# Fitting a nanobody to a DUF6795 domain

A tyrosine on a β-strand marked this binding site, with valines, an asparagine and glutamates around it. It belonged to the target, a DUF6795 domain-containing protein from Gammaproteobacteria.

Target sequence: MSLFEPKKVCLFSAMSGVITLNGEPAKGAHVKRIVEKFYSSGHNTDETMTDDNGYFELPAVFDQSFLGKFLPGEFAIPQQVFVTYGGEEYKVWAGVKRTKDENSEARGNELVVQCKLDSEPQAIAVDRGFYYTQCSWGVETDED

Starting nanobody: EVQLVESGGGLVQAGGSLRLSCVASGIGANVNYMAWYRQPPGNERDWVATIVVKLIVYADSVKGRFTVSRDNAKNTLYLQMNSLEPEDTATYYCWDLRAKIWGQGTLVTVSS

Modelled complex:
Amino acid sequence: MSLFEPKKVCLFSAMSGVITLNGEPAKGAHVKRIVEKFYSSGHNTDETMTDDNGYFELPAVFDQSFLGKFLPGEFAIPQQVFVTYGGEEYKVWAGVKRTKDENSEARGNELVVQCKLDSEPQAIAVDRGFYYTQCSWGVETDED
Amino acid sequence: EVQLVESGGGLVQAGGSLRLSCVASGIGANVNYMAWYRQPPGNERDWVATIVVKLIVYADSVKGRFTVSRDNAKNTLYLQMNSLEPEDTATYYCWDLRAKIWGQGTLVTVSS
């Protein structure tokens, strides 16, 4: 009897956090996430809403191959998060995750973000990934 | 079910300091996903701070004067309030972001 072990990778770590505009919670904001698949074409989409504290949660997104094969080539997963609030749409997160491990976006810590809708996006490099984002999560950008 | 109990309120002179506590109890209780609110007499509840694990976001009106901390071993959230002013007079509440439950509140009165 043979045992198949699927190759499972993390496309986007669980993300929770707070969305603000001009120092106030963005209450009832719509949060839409789009993340590309690794083992097949296409993408995953999910959505949530912030509460009265501007708080939201998004679960981790995984991918796996049922054929047990590892795709040749580099792991590079496009990630996007959009926030709609007050009739405006903000692309708060545009990134490429480059390691398969959960929480690599936060150097192994839980990915907890503050996203300021009134901020300019900034470029952050971490764990070979690159993130252009209005969000911060307590990591310093890699220089190299 | 989660229960929250605030304590540490009282009368304090303007410019003084006070530390509030919020003890969480019950199955699944922790203090990692919390908020502080306050309700001035005759007014609606105002947001003070939100706590998500290591992320702490303060309302502009308290930033630099109020500090949140916690003791996970005691399931206790703290609000250290410094440089208090009469406008900080309110009943202070903690809120569990996930269980969606309020504490009973603790009254802080700041005299001039």

Every structure here, and every gain, loss or lack of change, was estimated by computation rather than measured. Each design was built on the running best, initially the starting nanobody. Residues are numbered sequentially along each chain, not by an antibody scheme.

## Design 1: A35Y

The binder's A35, a CDR1 residue that grazed target N53, was swapped for tyrosine. The calculation strongly disfavored the change. No reliable binding arrangement emerged, probably because a large ring could not fit where a methyl group had sat.

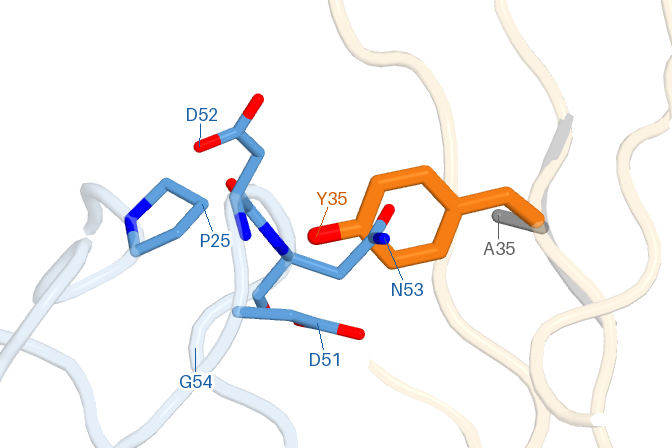
A35Y overlaid on the earlier pose near target D51, D52 and N53, with the old side chain gray, the new one orange and target residues blue. Throughout, dashed lines are the polar contacts of just the one model drawn; a bond that most other predictions lack is treated as absent in the text.

## Design 2: W95K

Lysine replaced the binder's W95 in CDR3, which made only faint contact with target N53. The result was a large predicted loss. The lysine still brushed N53, but binder L55 lost contact with target V18. The tryptophan may have supported the binder's own structure in a way that a flexible, charged chain could not.

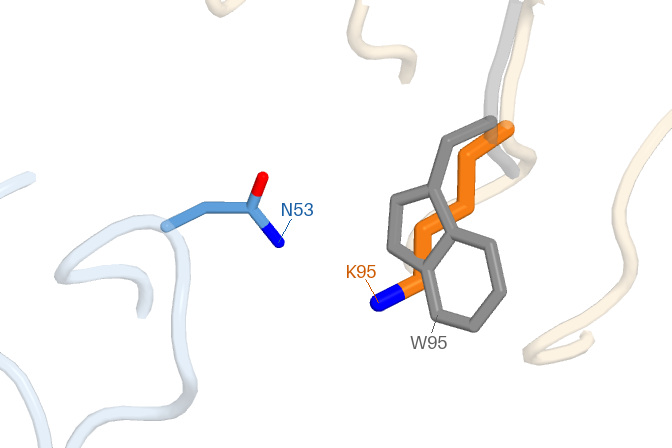
W95K beside target N53.

## Design 3: I56V

The binder's I56, in CDR2, had no lasting target contact and was shortened to valine. Predicted binding was essentially unchanged. Valine made no lasting contact either, so the missing carbon presumably mattered little. The starting nanobody remained the running best.

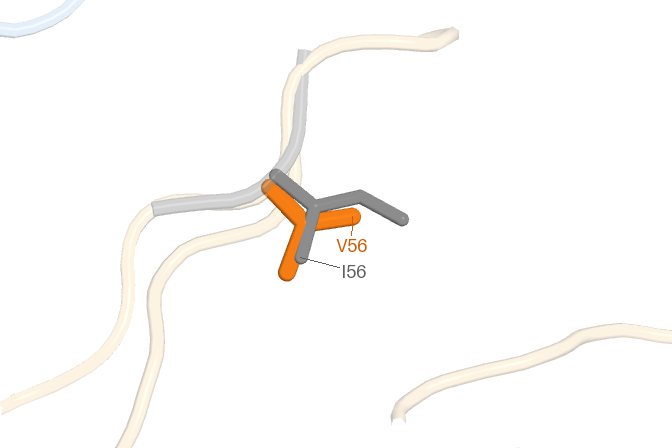
I56V, with no target residue close enough to draw.

## Design 4: R98M

In CDR3, the binder's R98 formed a salt bridge with target E57 and was swapped for methionine. This design was expected to be a much weaker binder. It could not be placed on the target with confidence. Methionine kept much of the length but none of the charge, suggesting that the starting interface relied on that ion pair.

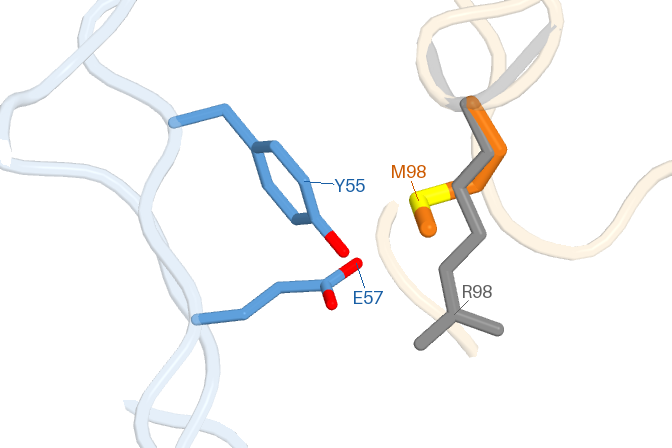
R98M overlaid on the earlier pose near target Y55 and E57.

## Design 5: L55N

Asparagine replaced the binder's L55, which rested against target V18, V112 and Q114 from CDR2. The swap was computed to be highly unfavorable, and the binding mode became uncertain. Asparagine is close to leucine in size, so the likely problem was polarity: valine side chains offer an amide no hydrogen bonds in exchange for the water it sheds.

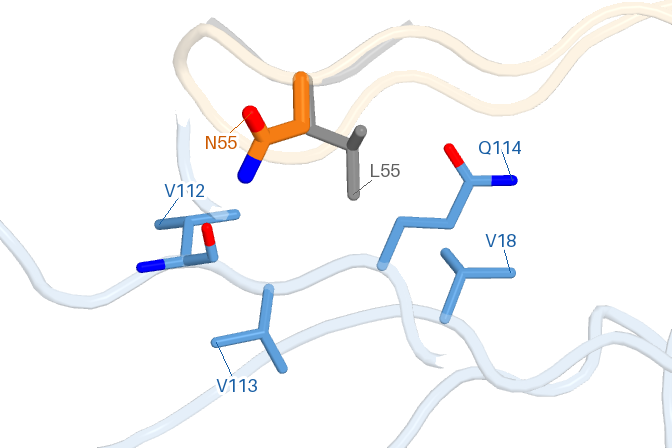
L55N overlaid on the earlier pose near target V18, V112 and Q114.

## Design 6: A35E

The binder's A35, in light contact with target N53, became glutamate. This design was predicted to bind far more weakly. The nanobody adopted a different pose, in which E35 formed a salt bridge with the target's own R98. As with tyrosine, the original arrangement seemed to lack room for a larger side chain, and a new ion pair elsewhere did not compensate.

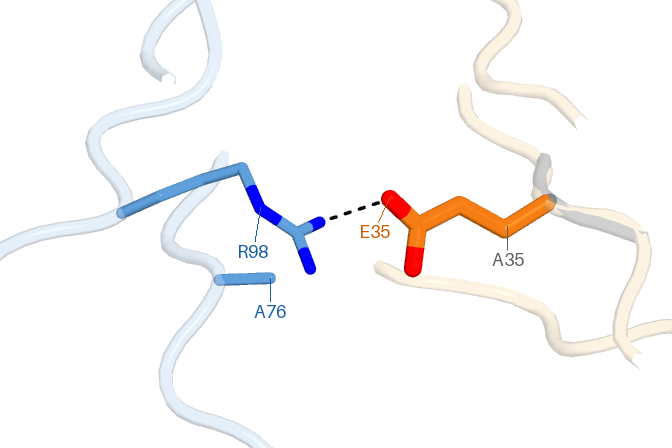
A35E near target A76 and R98, with the old binder overlaid on the new pose.

## Design 7: T50V

The binder's T50, in CDR2, lay against target V18 and was changed to valine. The calculation favored this swap, and the design became the running best. V50 touched both V18 and N53 of the target. Exchanging a hydroxyl for a methyl preserved the branched shape and probably suited the nonpolar V18 better.

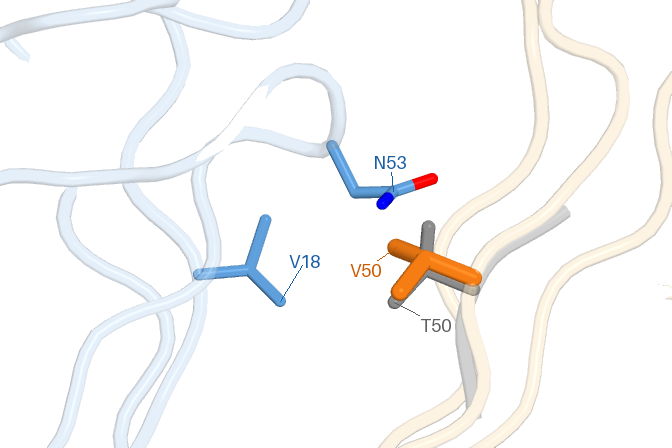
T50V with target V18 and N53.

## Design 8: V31I/L55W/Y58W

Three binder residues changed together. V31 in CDR1 and Y58 in CDR2 had no persistent target contacts, while L55 covered target V18, V112 and Q114. The combination gave a predicted gain, and all three swaps were carried forward.

W55 hydrogen-bonded to the backbone of target V112 and spread across V112, V113, Q114, S136 and W137. Binder I31 stayed out of contact, and W58 skimmed target G23. Nearby, binder K54 gained a hydrogen bond to the target's W137 backbone, and binder V57 reached target T20. Binder V52 traded target V112 for V18, which binder V50 no longer touched. The broad indole ring was a tempting explanation, but this design could not separate the three swaps.

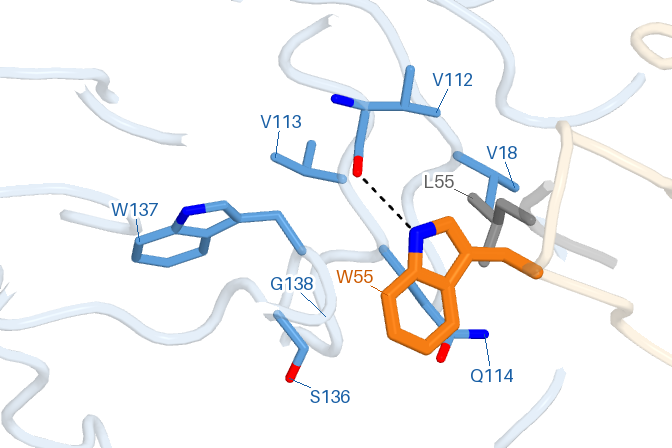
L55W among target V18, V112, Q114, S136 and W137.

## Design 9: Y33P/W95P/L97F

Prolines replaced the binder's Y33 in CDR1 and W95 in CDR3, and phenylalanine replaced its L97. Y33 had leaned on target Y55 and hydrogen-bonded to E110, W95 had grazed target N53, and L97 had contacted both N53 and Y55. A large predicted loss followed, with no dependable pose. Proline restricts the backbone and removes its hydrogen-bond donor, so distortion was plausible, although no single swap could be blamed.

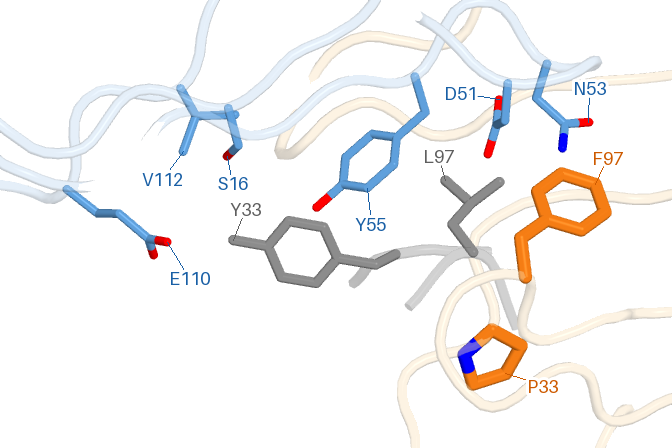
L97F and Y33P overlaid on the earlier pose near target N53, Y55 and E110.

## Design 10: V53I

The binder's V53, a CDR2 residue set against target V112, grew by one carbon to isoleucine. The swap was heavily disfavored by the calculation. Isoleucine still touched V112, so the contacts did not explain the loss. Space may simply have been tight.

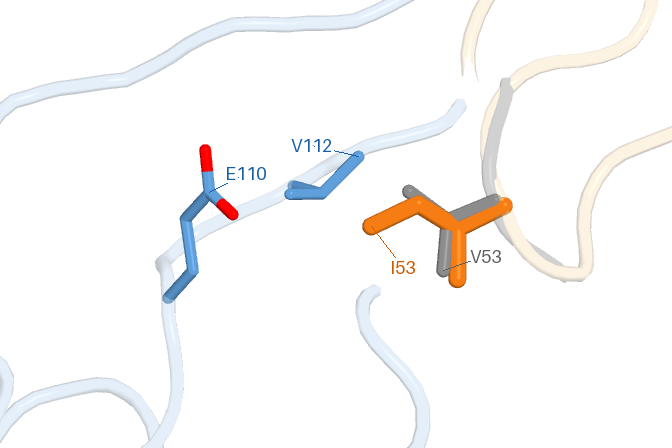
V53I near target E110 and V112.

## Design 11: W55I/V57F/L97W

This design shrank the binder's W55, which spanned target V112 to Q114, S136 and W137. It also enlarged binder V57, on target V18 and T20, and binder L97, on target N53 and Y55. Binding was predicted to be much weaker, and no trustworthy complex was found. All three replacements were hydrophobic, which pointed to poor shape matching without showing where.

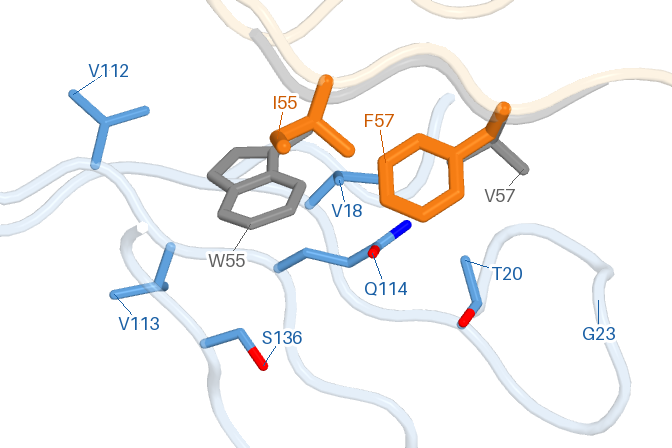
W55I and V57F overlaid on the earlier pose near target V18, T20, V112 and Q114.

## Design 12: K54R

Arginine replaced the binder's K54, the CDR2 residue hydrogen-bonded to the backbone of target W137. The calculation was indifferent, and the swap was not kept. Arginine retained the bond and added contact with target G138, which apparently contributed little.

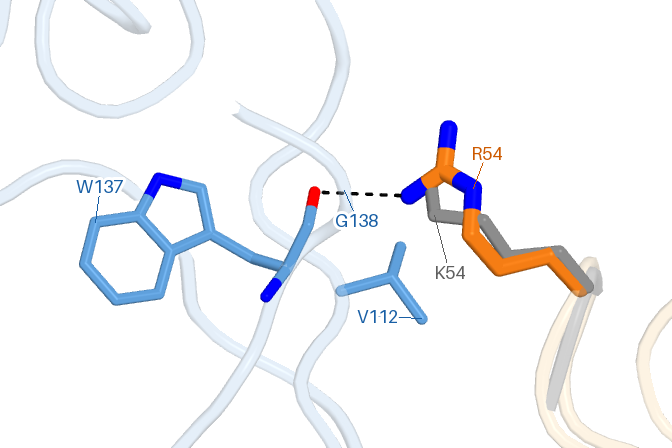
K54R beside target W137 and G138.

## Design 13: Y33R

The binder's Y33, which touched target Y55 and hydrogen-bonded to E110, became arginine. This design was predicted to bind more tightly and took over as the running best.

R33 still lay against target Y55, but now hydrogen-bonded to S16 and Y55 and formed a salt bridge with E110. Binder R98 lost its packing against Y55. Arginine probably suited this spot because its flat, positive head could serve several polar partners, including an acid, while its length maintained contact with the tyrosine.

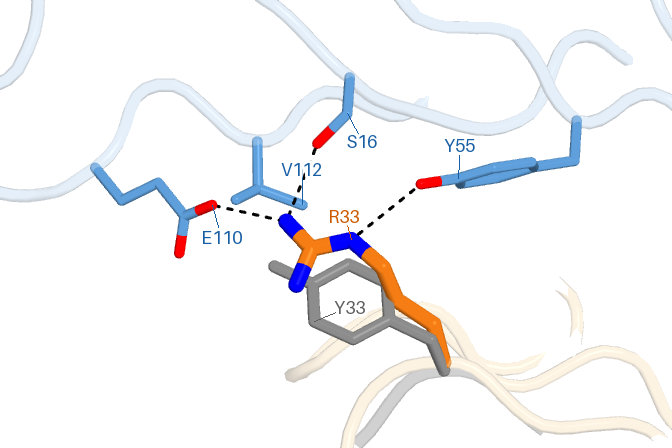
Y33R among target S16, Y55 and E110.

## Design 14: R98K

The binder's R98 now hydrogen-bonded to target Y55 and lay against E57 in a salt bridge. Swapping it for lysine left predicted binding about level, and arginine stayed. Lysine preserved the salt bridge and rested on Y55, so it seemed an adequate substitute.

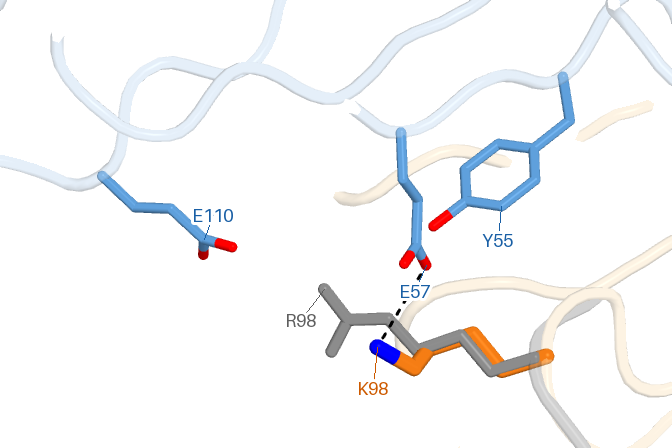
R98K near target Y55 and E57.

## Design 15: R98L

Leucine replaced the same binder arginine, the partner of target Y55 and E57. The computed effect was neutral, and the running best was unchanged. L98 contacted Y55 but made no salt bridge. Since uncharged methionine had fared so badly in design 4, the intervening swaps may have made the charge dispensable. Leucine might also have fitted better than methionine, as the two were never compared in the same background.

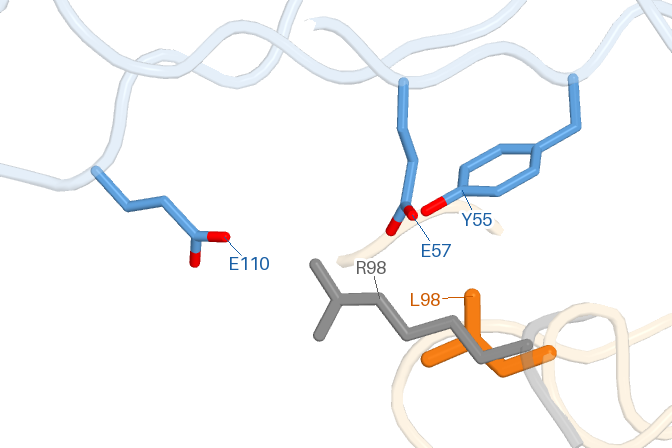
R98L near target Y55 and E57.

## Design 16: K54I

The binder's K54, with its hydrogen bond to the target's W137 backbone, was swapped for isoleucine. Neither a gain nor a loss was predicted, so lysine remained. I54 lost the bond and only brushed target W137 and G138. Together with K54R, this suggested a tolerant position whose hydrogen bond was worth little.

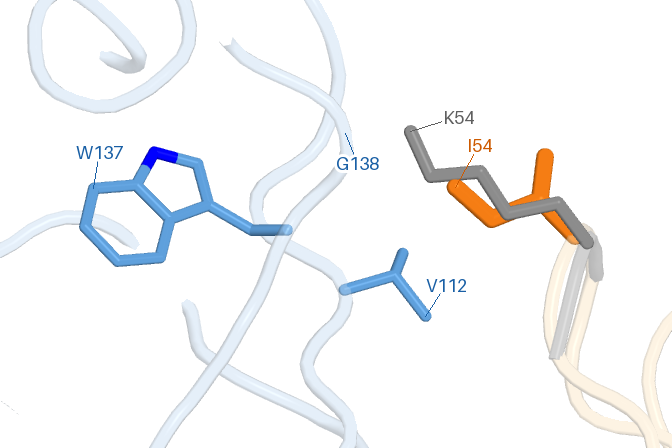
K54I beside target W137 and G138.

## Design 17: W55L

The binder's W55, bonded to the target's V112 backbone and reaching as far as S136 and W137, was returned to leucine. The design was expected to bind about equally well, and tryptophan was retained.

L55 again covered target V18, V112 and Q114. Binder W47 gained contacts with target E24, including a hydrogen bond, and binder V50 regained V18. Meanwhile, binder R33 lost its packing against target Y55, and binder V52 left G17 and V18. These shifts may have balanced out. Tryptophan's wider reach gave no clear advantage here, which cautioned against crediting it alone for design 8.

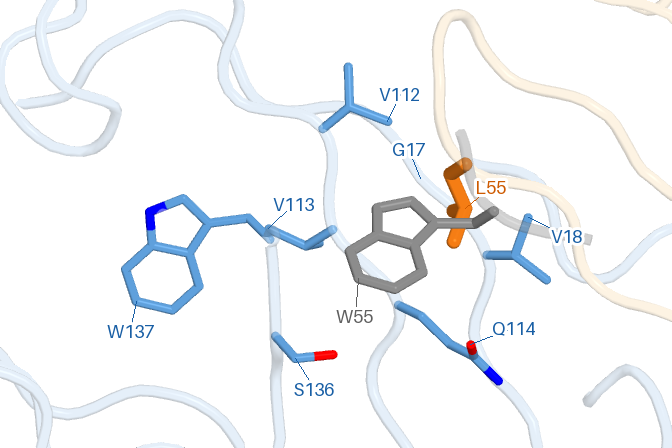
W55L among target V18, V112, Q114 and W137.

## The overall best and what the target wants

Design 13 was the overall best. It carried V31I/Y33R/T50V/L55W/Y58W, had a confidently modelled interface, and was predicted to bind far more tightly than the starting nanobody.

Final sequence: EVQLVESGGGLVQAGGSLRLSCVASGIGANINRMAWYRQPPGNERDWVAVIVVKWIVWADSVKGRFTVSRDNAKNTLYLQMNSLEPEDTATYYCWDLRAKIWGQGTLVTVSS

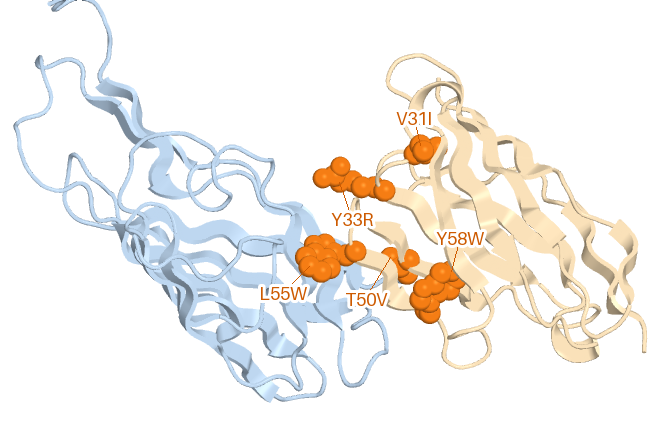
The final complex, with the target pale blue, the binder pale orange and side chains that differ from the start as orange spheres.

The predictions favored arginine at binder position 33, facing target S16, Y55 and E110, and valine over threonine at position 50. These were the two gains traced to single swaps. They also favored nonpolar CDR2 side chains over the target's V18 and V112 patch, with leucine or tryptophan at binder position 55 and valine at 53. Binder V52, V57 and L97 and the framework residues Y37 and W47 also lined the interface, though none was tested alone.

Binder position 54 accepted charged or nonpolar side chains. Position 98 accepted lysine or leucine in the improved interface, although methionine was strongly disfavored in the starting one. The predictions argued against tyrosine or glutamate at 35, isoleucine at 53, asparagine at 55 and lysine at 95, and against the combinations that put prolines at 33 and 95 or larger rings at 57 and 97.